Researcher: The target is a family 6 carbohydrate binding module from Flavobacteriaceae, with this sequence: MKFIITLFLSLFLFSCQQKENKETPQTSVDNAEPVLAPENKNEEETKENKQIEDTIVMSFKNEKGLYAAEGSIDSIHSKVYVKFKNEDLGKLTAKIITTTGKGNIRFNQVIYPDKSSDGPFGMDLKIDLNQKGNHILVIGHSLMADNPYWGKFKVELENK

The starting design is a 66-residue minibinder: PSEIERMMMDYMRRFMAEMMMFMMNRMKKAERGEEAFTDQPRRQYREMMQQFREKMEKYRRLLEQQ

Predicted starting complex, target first:
């Protein structure tokens, strides 16, 4: 068994050739079109950001200047896309809040307005906002951990 | 291969996929003239490597119990 593990690690060193980057999600997740999961047109006091299907559009800041929303992740919606449009350059901090404060749930990816991407991150994220425009944060599970988190969470974004 | 061996190989594939994506993103930052390994990416790398080592040790023990 030890030799099998050793051979696997050696293969890791040679894996850069599979052209894996070509299909990477940095473009497939987004592309200039996802904007239209609208902030709804309901008239009932819609000062809160809501999840519709697998997407949260962050349209409103709370009294502290944060974008905040409740979300839910489950087997039908195993990824949650958090969309926001920044008007100011700076730094973004974001966090996922669960009832226990932990779990296999994280920011897997950020997608920038130019469709480039970065990740993975943890239950918190810090990035520079060097572009104005539409950004997408992808919430999901780590492939390297067991026991995906299922259920409700809160997500908060702060542009400083 | 035994069931545990299949699970271990599947985990290794997932680790390779996540690590390759992580490293490609580091290389893309470097190509843009940005610092590839700041505090957060360094922490993420250490956590990924620690998770990998712990999981492989768990599989090693399970294989010994067969």
């Amino acid at each position: 068994m030890k030799f099998i593990i050793t051979l696997f690690l050696s293969l890791f060193l040679f894996s850069c050739q599979q052209k894996e980057n070509k299909e990477t999600p940095q473009t497939s997740v987004d592309n200039a079109e996802p904007v239209l999961a609208p902030e709804n047109k309901n008239e009932e006091e819609t000062k809160e950001n809501k999840q519709i299907e697998d997407t949260i559009v962050m349209s409103f800041k709370n009294e502290k200047g944060l974008y905040a929303a409740e979300g839910s992740i489950d087997s039908i919606h195993s990824k949650v896309y958090v969309k926001f449009k920044n008007e100011d350059l700076g730094k973004l901090t974001a966090k996922i809040i669960t009832t226990t404060g932990k779990g296999n749930i994280r920011f897997n990816q950020v997608i920038y307005p130019d469709k480039s991407s970065d990740g993975p991150f943890g239950m918190d994220l810090k990035i520079d906002l060097n572009q104005k425009g539409n950004h997408i944060l992808v919430i999901g599970h780590s492939l390297m951990a067991d026991n995906p988190y299922w259920g409700k969470f809160k997500v908060e974004l702060e542009n400083k | 291969p035994s069931e545990i061996e299949r699970m271990m190989m599947d985990y290794m594939r997932r680790f390779m996929a996540e690590m390759m994506m992580f490293m490609m993103n580091r290389m893309k930052k470097a190509e843009r003239g940005e610092e590839a390994f700041t505090d957060q990416p360094r922490r993420q790398y250490r956590e990924m490597m620690q998770q990998f080592r712990e999981k492989m040790e768990k599989y090693r023990r399970l294989l010994e119990q067969q």

Where does it sit on the target?

Modeller: Mainly across two loops, G119 to G122 and H141 to D146, and the strand residues R106 and D118. All structures and outcomes here are computed predictions, not measurements.

On the binder's first helix, Y11, R14, F15 and E18 gather around target L143 and M144, while F22, N25 and R26 meet the target's D118 to P120 stretch. On the second, Q40 rests against target F121, M48 against target M144, and K55 pairs with target D146. The best design so far is the reference, and each mutant is made from it.

Researcher: Rank E18→F/K28→L against the reference: which binds more strongly?

Modeller: The reference, by a wide predicted margin. Binder E18 forms a salt bridge with target R106, hydrogen-bonds to the backbone of target L143, and lies against L143 and M144. Phenylalanine can make neither polar bond, and the mutant has no reliable placement. Binder K28 has no lasting contact, so position 18 is the likelier cause.

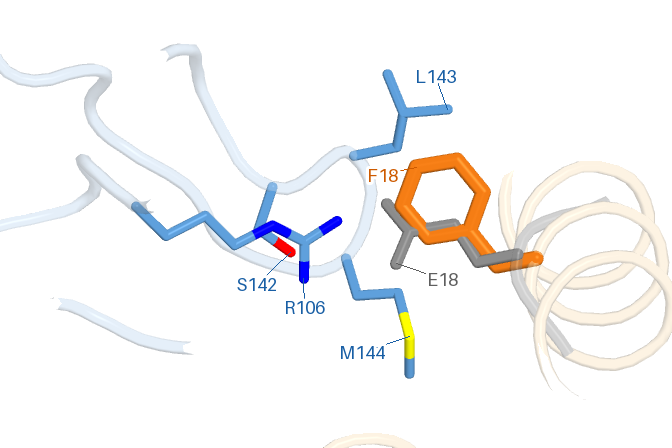
E18→F overlaid on the earlier pose, with the old side chain gray, the new one orange, and target R106, S142, L143 and M144 blue. The close-ups each come from a single predicted structure, whose polar contacts are dashed; some don't hold up in repeat predictions, and the text doesn't count them.

Researcher: Could M16→I/F22→Q cost the binder some of its grip?

Modeller: Yes, the predicted grip loosens. Binder M16 leans on target F8, and binder F22 on target P120, while the mutant's position is uncertain. Aromatic rings stack well on proline, so glutamine may be a poor replacement, though either substitution could be responsible.

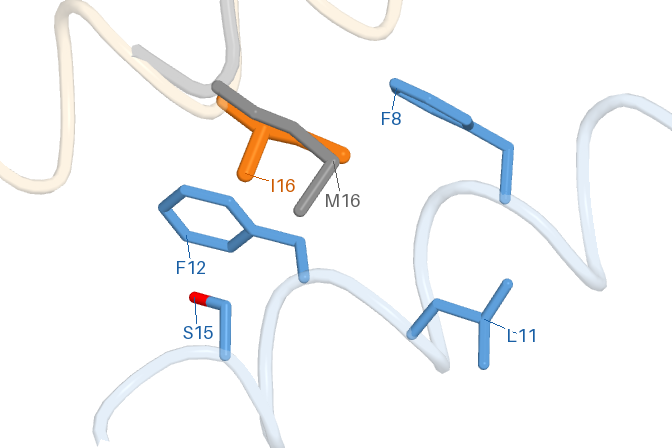
M16→I overlaid on the earlier pose, with target F8, L11, F12 and S15.

Researcher: Is M19→F/F52→R a gain or a loss for binding?

Modeller: Seemingly neither; the prediction is a wash, and the reference stays. Binder position 19 has no persistent contact with either side chain. Arginine at 52 gives up the contact with target F8 as the binder shifts, which suggests that contact is dispensable.

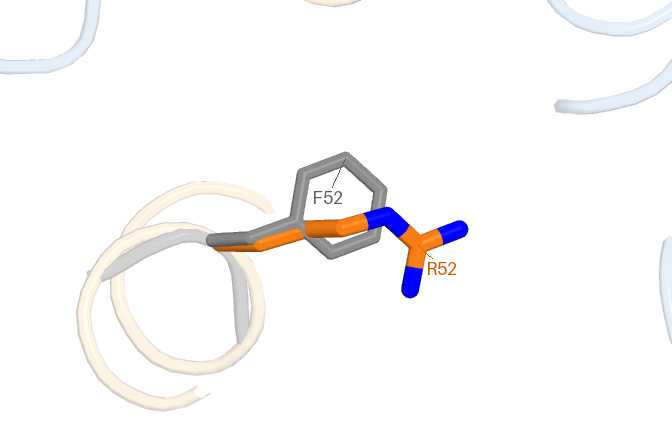
F52→R, with the old binder overlaid on the new pose and no target residue near enough to draw.

Researcher: What does E18→W/Q44→E do to binding?

Modeller: It weakens predicted binding. Tryptophan puts a large, uncharged ring where glutamate pairs with target R106. Binder Q44 only grazes target R106 and P120 to G122, and with no dependable pose for the mutant, its replacement's contacts are unknown. Bulk at 18 is a plausible but unisolated cause.

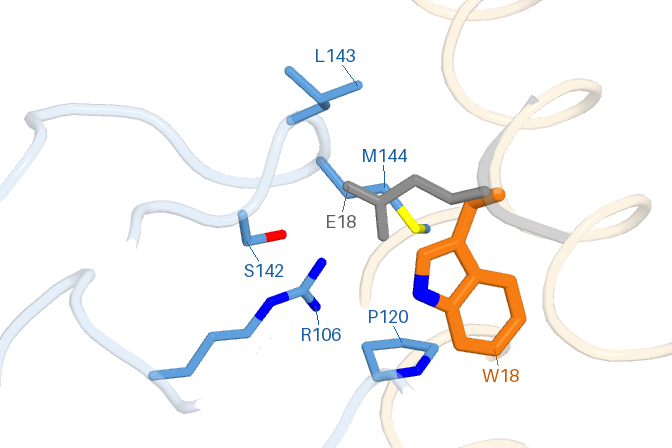
E18→W overlaid on the earlier pose, with target R106, P120, S142, L143 and M144.

Researcher: Does Q44→T/Y59→F leave affinity intact?

Modeller: Yes, predicted affinity is intact. Threonine settles against target P120, while binder position 59 still has no regular partner. In the shifted pose, binder Q40 hydrogen-bonds to the backbone of target D124, and binder R43 and K58 form salt bridges with target D124 and D146, respectively. These extra contacts bring no evident advantage, and the pair is not kept.

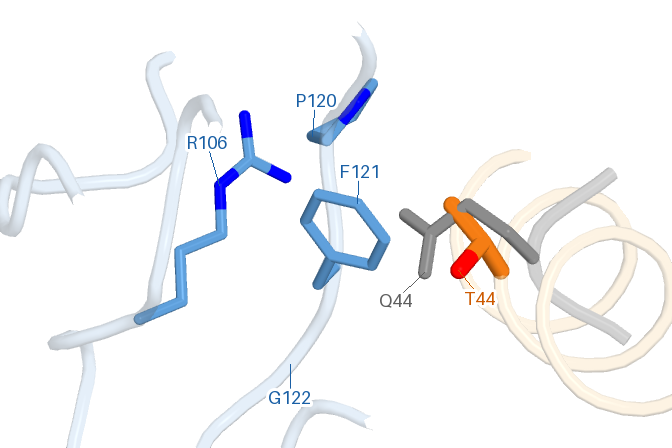
Q44→T beside target R106, P120, F121 and G122.

Researcher: Would R13→D/F52→N be preferred over the reference for engaging the target?

Modeller: No; neither is predicted to bind better. The charge reversal at binder position 13 lies outside the contacts, and asparagine at 52 trades target F8 for a brush with target M144. The binder shifts, losing Y11's hydrogen bond to the target M144 backbone and gaining a salt bridge from K58 to target D146. These may offset each other.

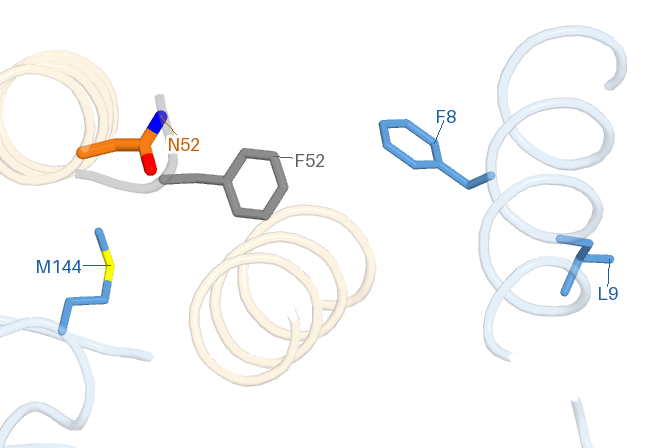
F52→N with target F8, L9 and M144.

Researcher: Which binds more strongly, E18→G/F52→V or the reference?

Modeller: Neither; they look equivalent in the prediction, so the reference stands. Glycine forfeits E18's polar bonds and only skims target M144, valine leaves target F8, and the repositioned binder pairs K58 with target D146. So the bridge to target R106 can be spared, at least here, and the earlier aromatic substitutions at 18 may have suffered more from crowding than from lost charge.

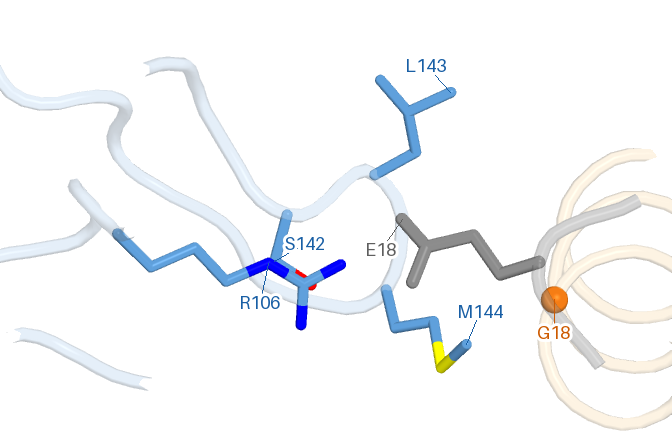
E18→G beside target R106, S142, L143 and M144.

Researcher: Could M12→V/F22→N loosen the binder's grip?

Modeller: Yes, the modelled grip loosens greatly, and no trustworthy pose emerges. Binder M12 has no stable contact, whereas F22 covers target P120. This second loss with a polar amide at 22 suggests the ring matters, although valine, a poor helix former, could contribute.

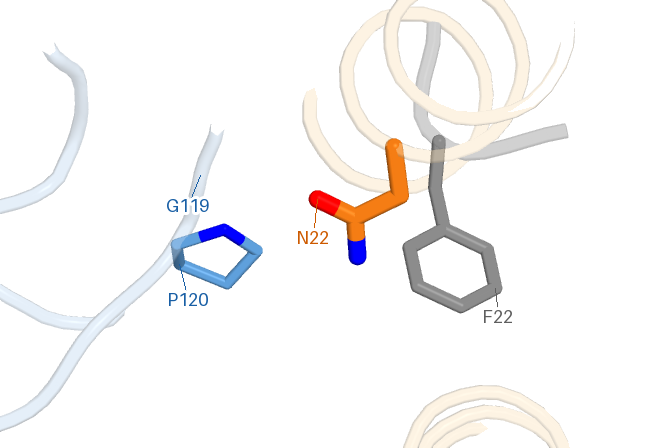
F22→N beside target G119 and P120.

Researcher: Is Y11→I/E18→M a gain or a loss?

Modeller: A predicted loss. Isoleucine still lies against target M144 but has no hydroxyl to bond with its backbone. Methionine at 18 makes only glancing contact with target R106 and M144. The binder moves, with M48 passing from target M144 to P120, and Q51 picking up target S142 and M144. That apparently fails to replace the polar bonds lost at both positions.

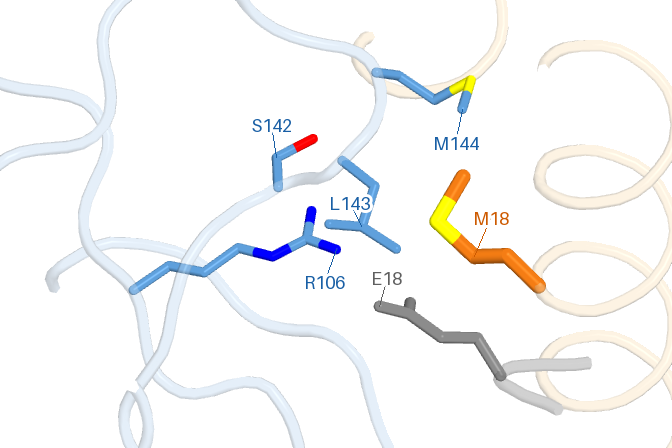
E18→M beside target R106, S142, L143 and M144.

Researcher: What does M21→P/Q40→E do to binding?

Modeller: It strengthens predicted binding, and this mutant becomes the reference. Glutamate at 40 stays against target F121 but drops glutamine's hydrogen bond to the target K126 backbone. Proline at 21 loses a faint contact with target P25, and binder N25 eases away from target D118 and G119 as the pose changes. These contacts don't explain the gain. Proline can bend a helix, which might improve the fit, but neither substitution can be credited alone.

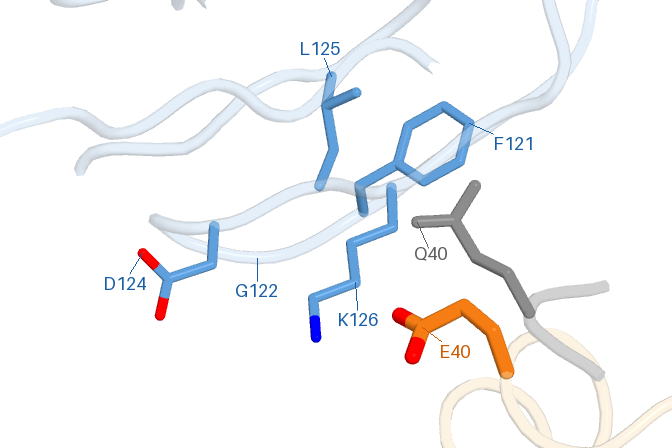
Q40→E with target F121, G122, D124, L125 and K126.

Researcher: Does M24→V/K29→D leave affinity intact?

Modeller: No, computed affinity drops. Binder position 24 has no consistent contact before or after. Binder K29 just reaches target D118, and aspartate loses that contact, perhaps through repulsion between like charges. The loss comes despite a shift that lets binder N25 hydrogen-bond to target S117 and D118.

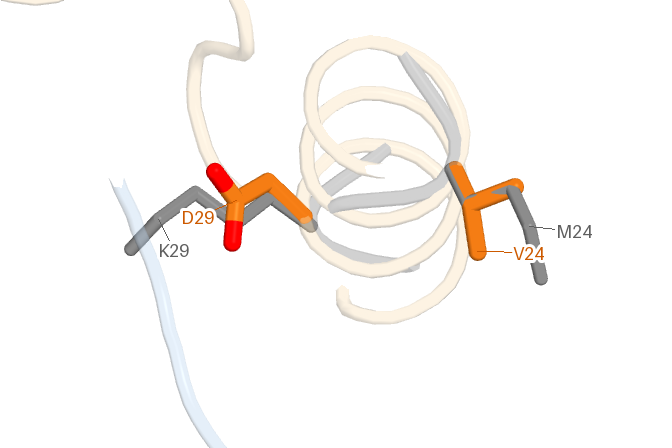
M24→V/K29→D, with the old binder overlaid on the new pose and no target residue near enough to draw.

Researcher: Would F37→L/Q44→G be preferred over the reference?

Modeller: No, the reference is predicted to bind far better. Its Q44 now rests on target P120 and F121, while its F37 sits in a loop without a firm target contact. The mutant cannot be placed with confidence. Glycine removes the side chain and tends to destabilize helices, which could explain why threonine was tolerated at 44 earlier, though the loop substitution may also matter.

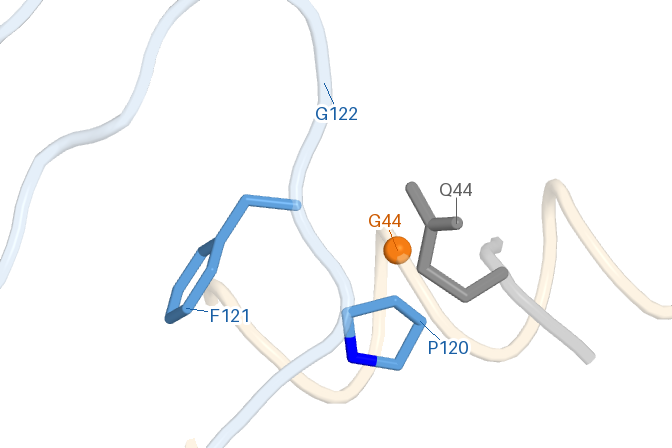
Q44→G beside target P120, F121 and G122.

Researcher: Rank Q51→E/F52→H against the reference.

Modeller: The reference is expected to bind more strongly. Both original side chains graze target M144; histidine still does, and glutamate presses closer. In the altered pose, binder K55 gains a hydrogen bond to the M144 backbone and binder Y11 loses its own. That loss was tolerated before, so placing a charge against nonpolar methionine may be part of the cost.

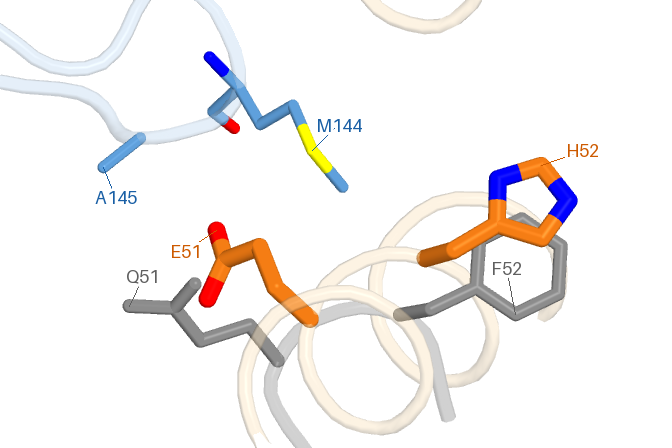
Q51→E/F52→H beside target M144 and A145.

Researcher: Could M20→S/K29→N cost the binder some grip?

Modeller: Yes, a great deal in the prediction. Neither side chain at binder position 20 holds the target, and asparagine at 29 brushes target S117 instead of D118. The binder resettles against target S117 and G119, losing both Y11's bond to the target M144 backbone and K55's bridge to target D146. The damage may therefore arise away from the substitutions themselves.

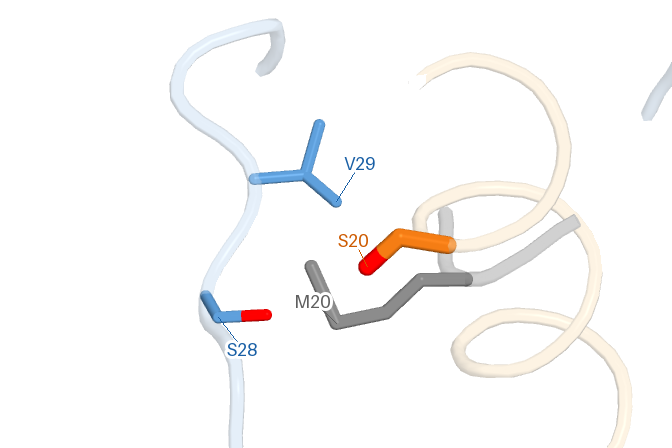
M20→S, with the old binder overlaid on the new pose and target S28 and V29 drawn.

Researcher: Is F52→I/K55→R a gain or a loss?

Modeller: A predicted gain, and both substitutions join the reference. The pose shifts, but isoleucine skims target M144 as phenylalanine did, and arginine keeps the salt bridge to target D146, so the contacts offer no clear explanation. Arginine's broad, flat charged group may hold the carboxylate better than lysine does, but its effect is not separated from isoleucine's.

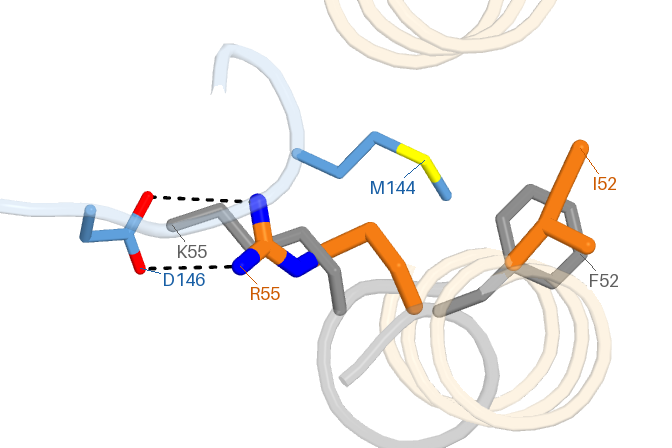
F52→I/K55→R beside target M144 and D146.

Researcher: What does R14→F/E40→N do to binding?

Modeller: It sharply weakens predicted binding, leaving no credible pose. Binder R14 lies along target L143, and binder E40 along target F121. Long charged side chains can lay their carbon stems on nonpolar groups while their tips stay in water. A rigid ring or a shorter asparagine may not reproduce that fit.

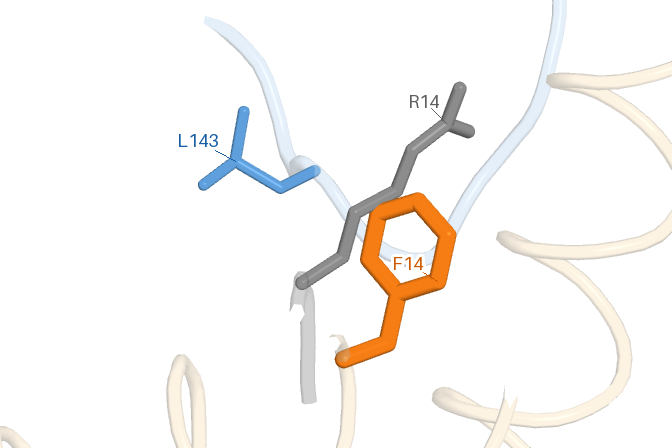
R14→F overlaid on the earlier pose, with target L143.

Researcher: Does Y11→K/R26→A leave affinity intact?

Modeller: No, modelled affinity falls steeply. Lysine at 11 still touches target M144 but lacks tyrosine's bond to its backbone, and alanine at 26 removes the salt bridge with target D118. As the binder moves, its Q51 slips off M144, and its E18 gains hydrogen bonds to target S142 and M144. Weakening two separate anchors at once probably outweighs those additions.

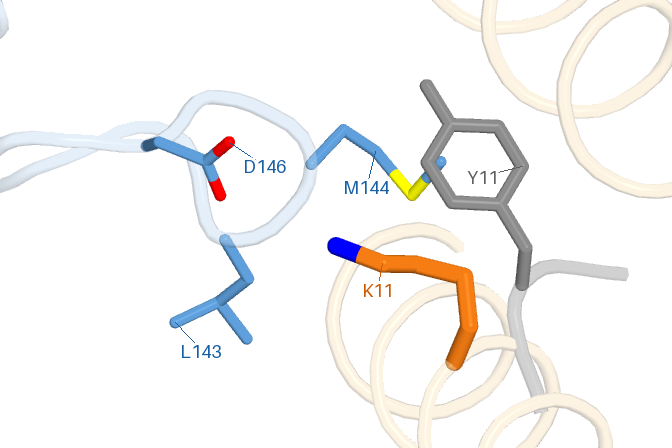
Y11→K with target L143, M144 and D146.

Researcher: Would M8→R/N25→Y be preferred for engaging the target?

Modeller: No, the reference binds better in the prediction. Binder N25 lightly touches target S117 to G119. Tyrosine lies firmly on that stretch and hydrogen-bonds to target Q109, and the shift brings binder F22 onto target P120. Binder position 8 stays out of steady contact. The contacts look richer and leave the loss unexplained.

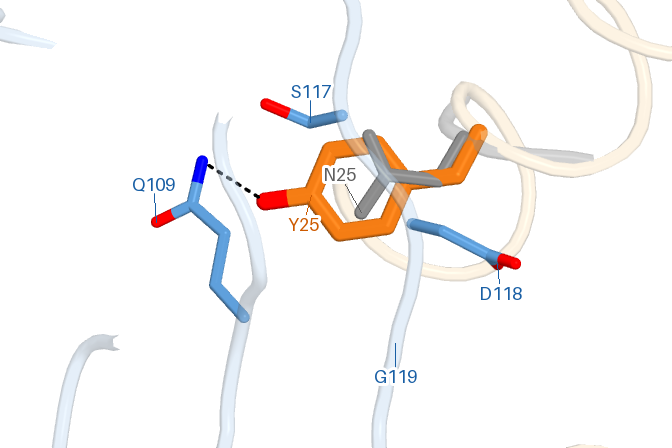
N25→Y, with the old binder overlaid on the new pose and target Q109, S117, D118 and G119 drawn.

Researcher: Which design comes out best overall?

Modeller: The one carrying M21→P/Q40→E/F52→I/K55→R. It has a confidently modelled interface and is predicted to bind far better than the start: PSEIERMMMDYMRRFMAEMMPFMMNRMKKAERGEEAFTDEPRRQYREMMQQIRERMEKYRRLLEQQ

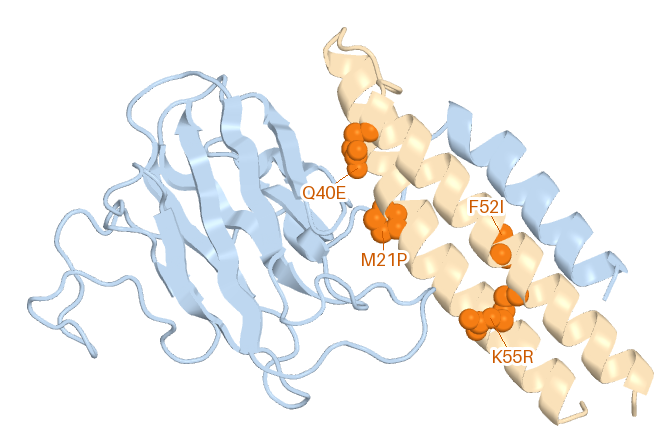
The final complex, with the target pale blue, the binder pale orange, and the side chains that differ from the start as orange spheres.

Researcher: What does this target want from a binder?

Modeller: The predictions favor covering its nonpolar loop residues and pairing the charges around them. Binder Y11, F15, M48 and Q51 surround target M144, with tyrosine also bonding to the backbone. Binder R14 covers target L143, and binder M16 meets target F12. Binder E40 and Q44 supply polar side chains long enough to rest on the target's P120 and F121 patch. Positive side chains suit the target's aspartates, with binder R26 and K29 at D118 and R55 at D146, while binder E18 pairs with target R106. Binder position 52 accepts varied chemistry.

The predictions disfavor large nonpolar side chains at binder position 18, polar amides at 22, glycine at 44, replacing Y11, and removing the positive charge at 14, 26 or 29. Because the substitutions all come in pairs, each preference is an inference, and extra contacts alone do not ensure stronger predicted binding.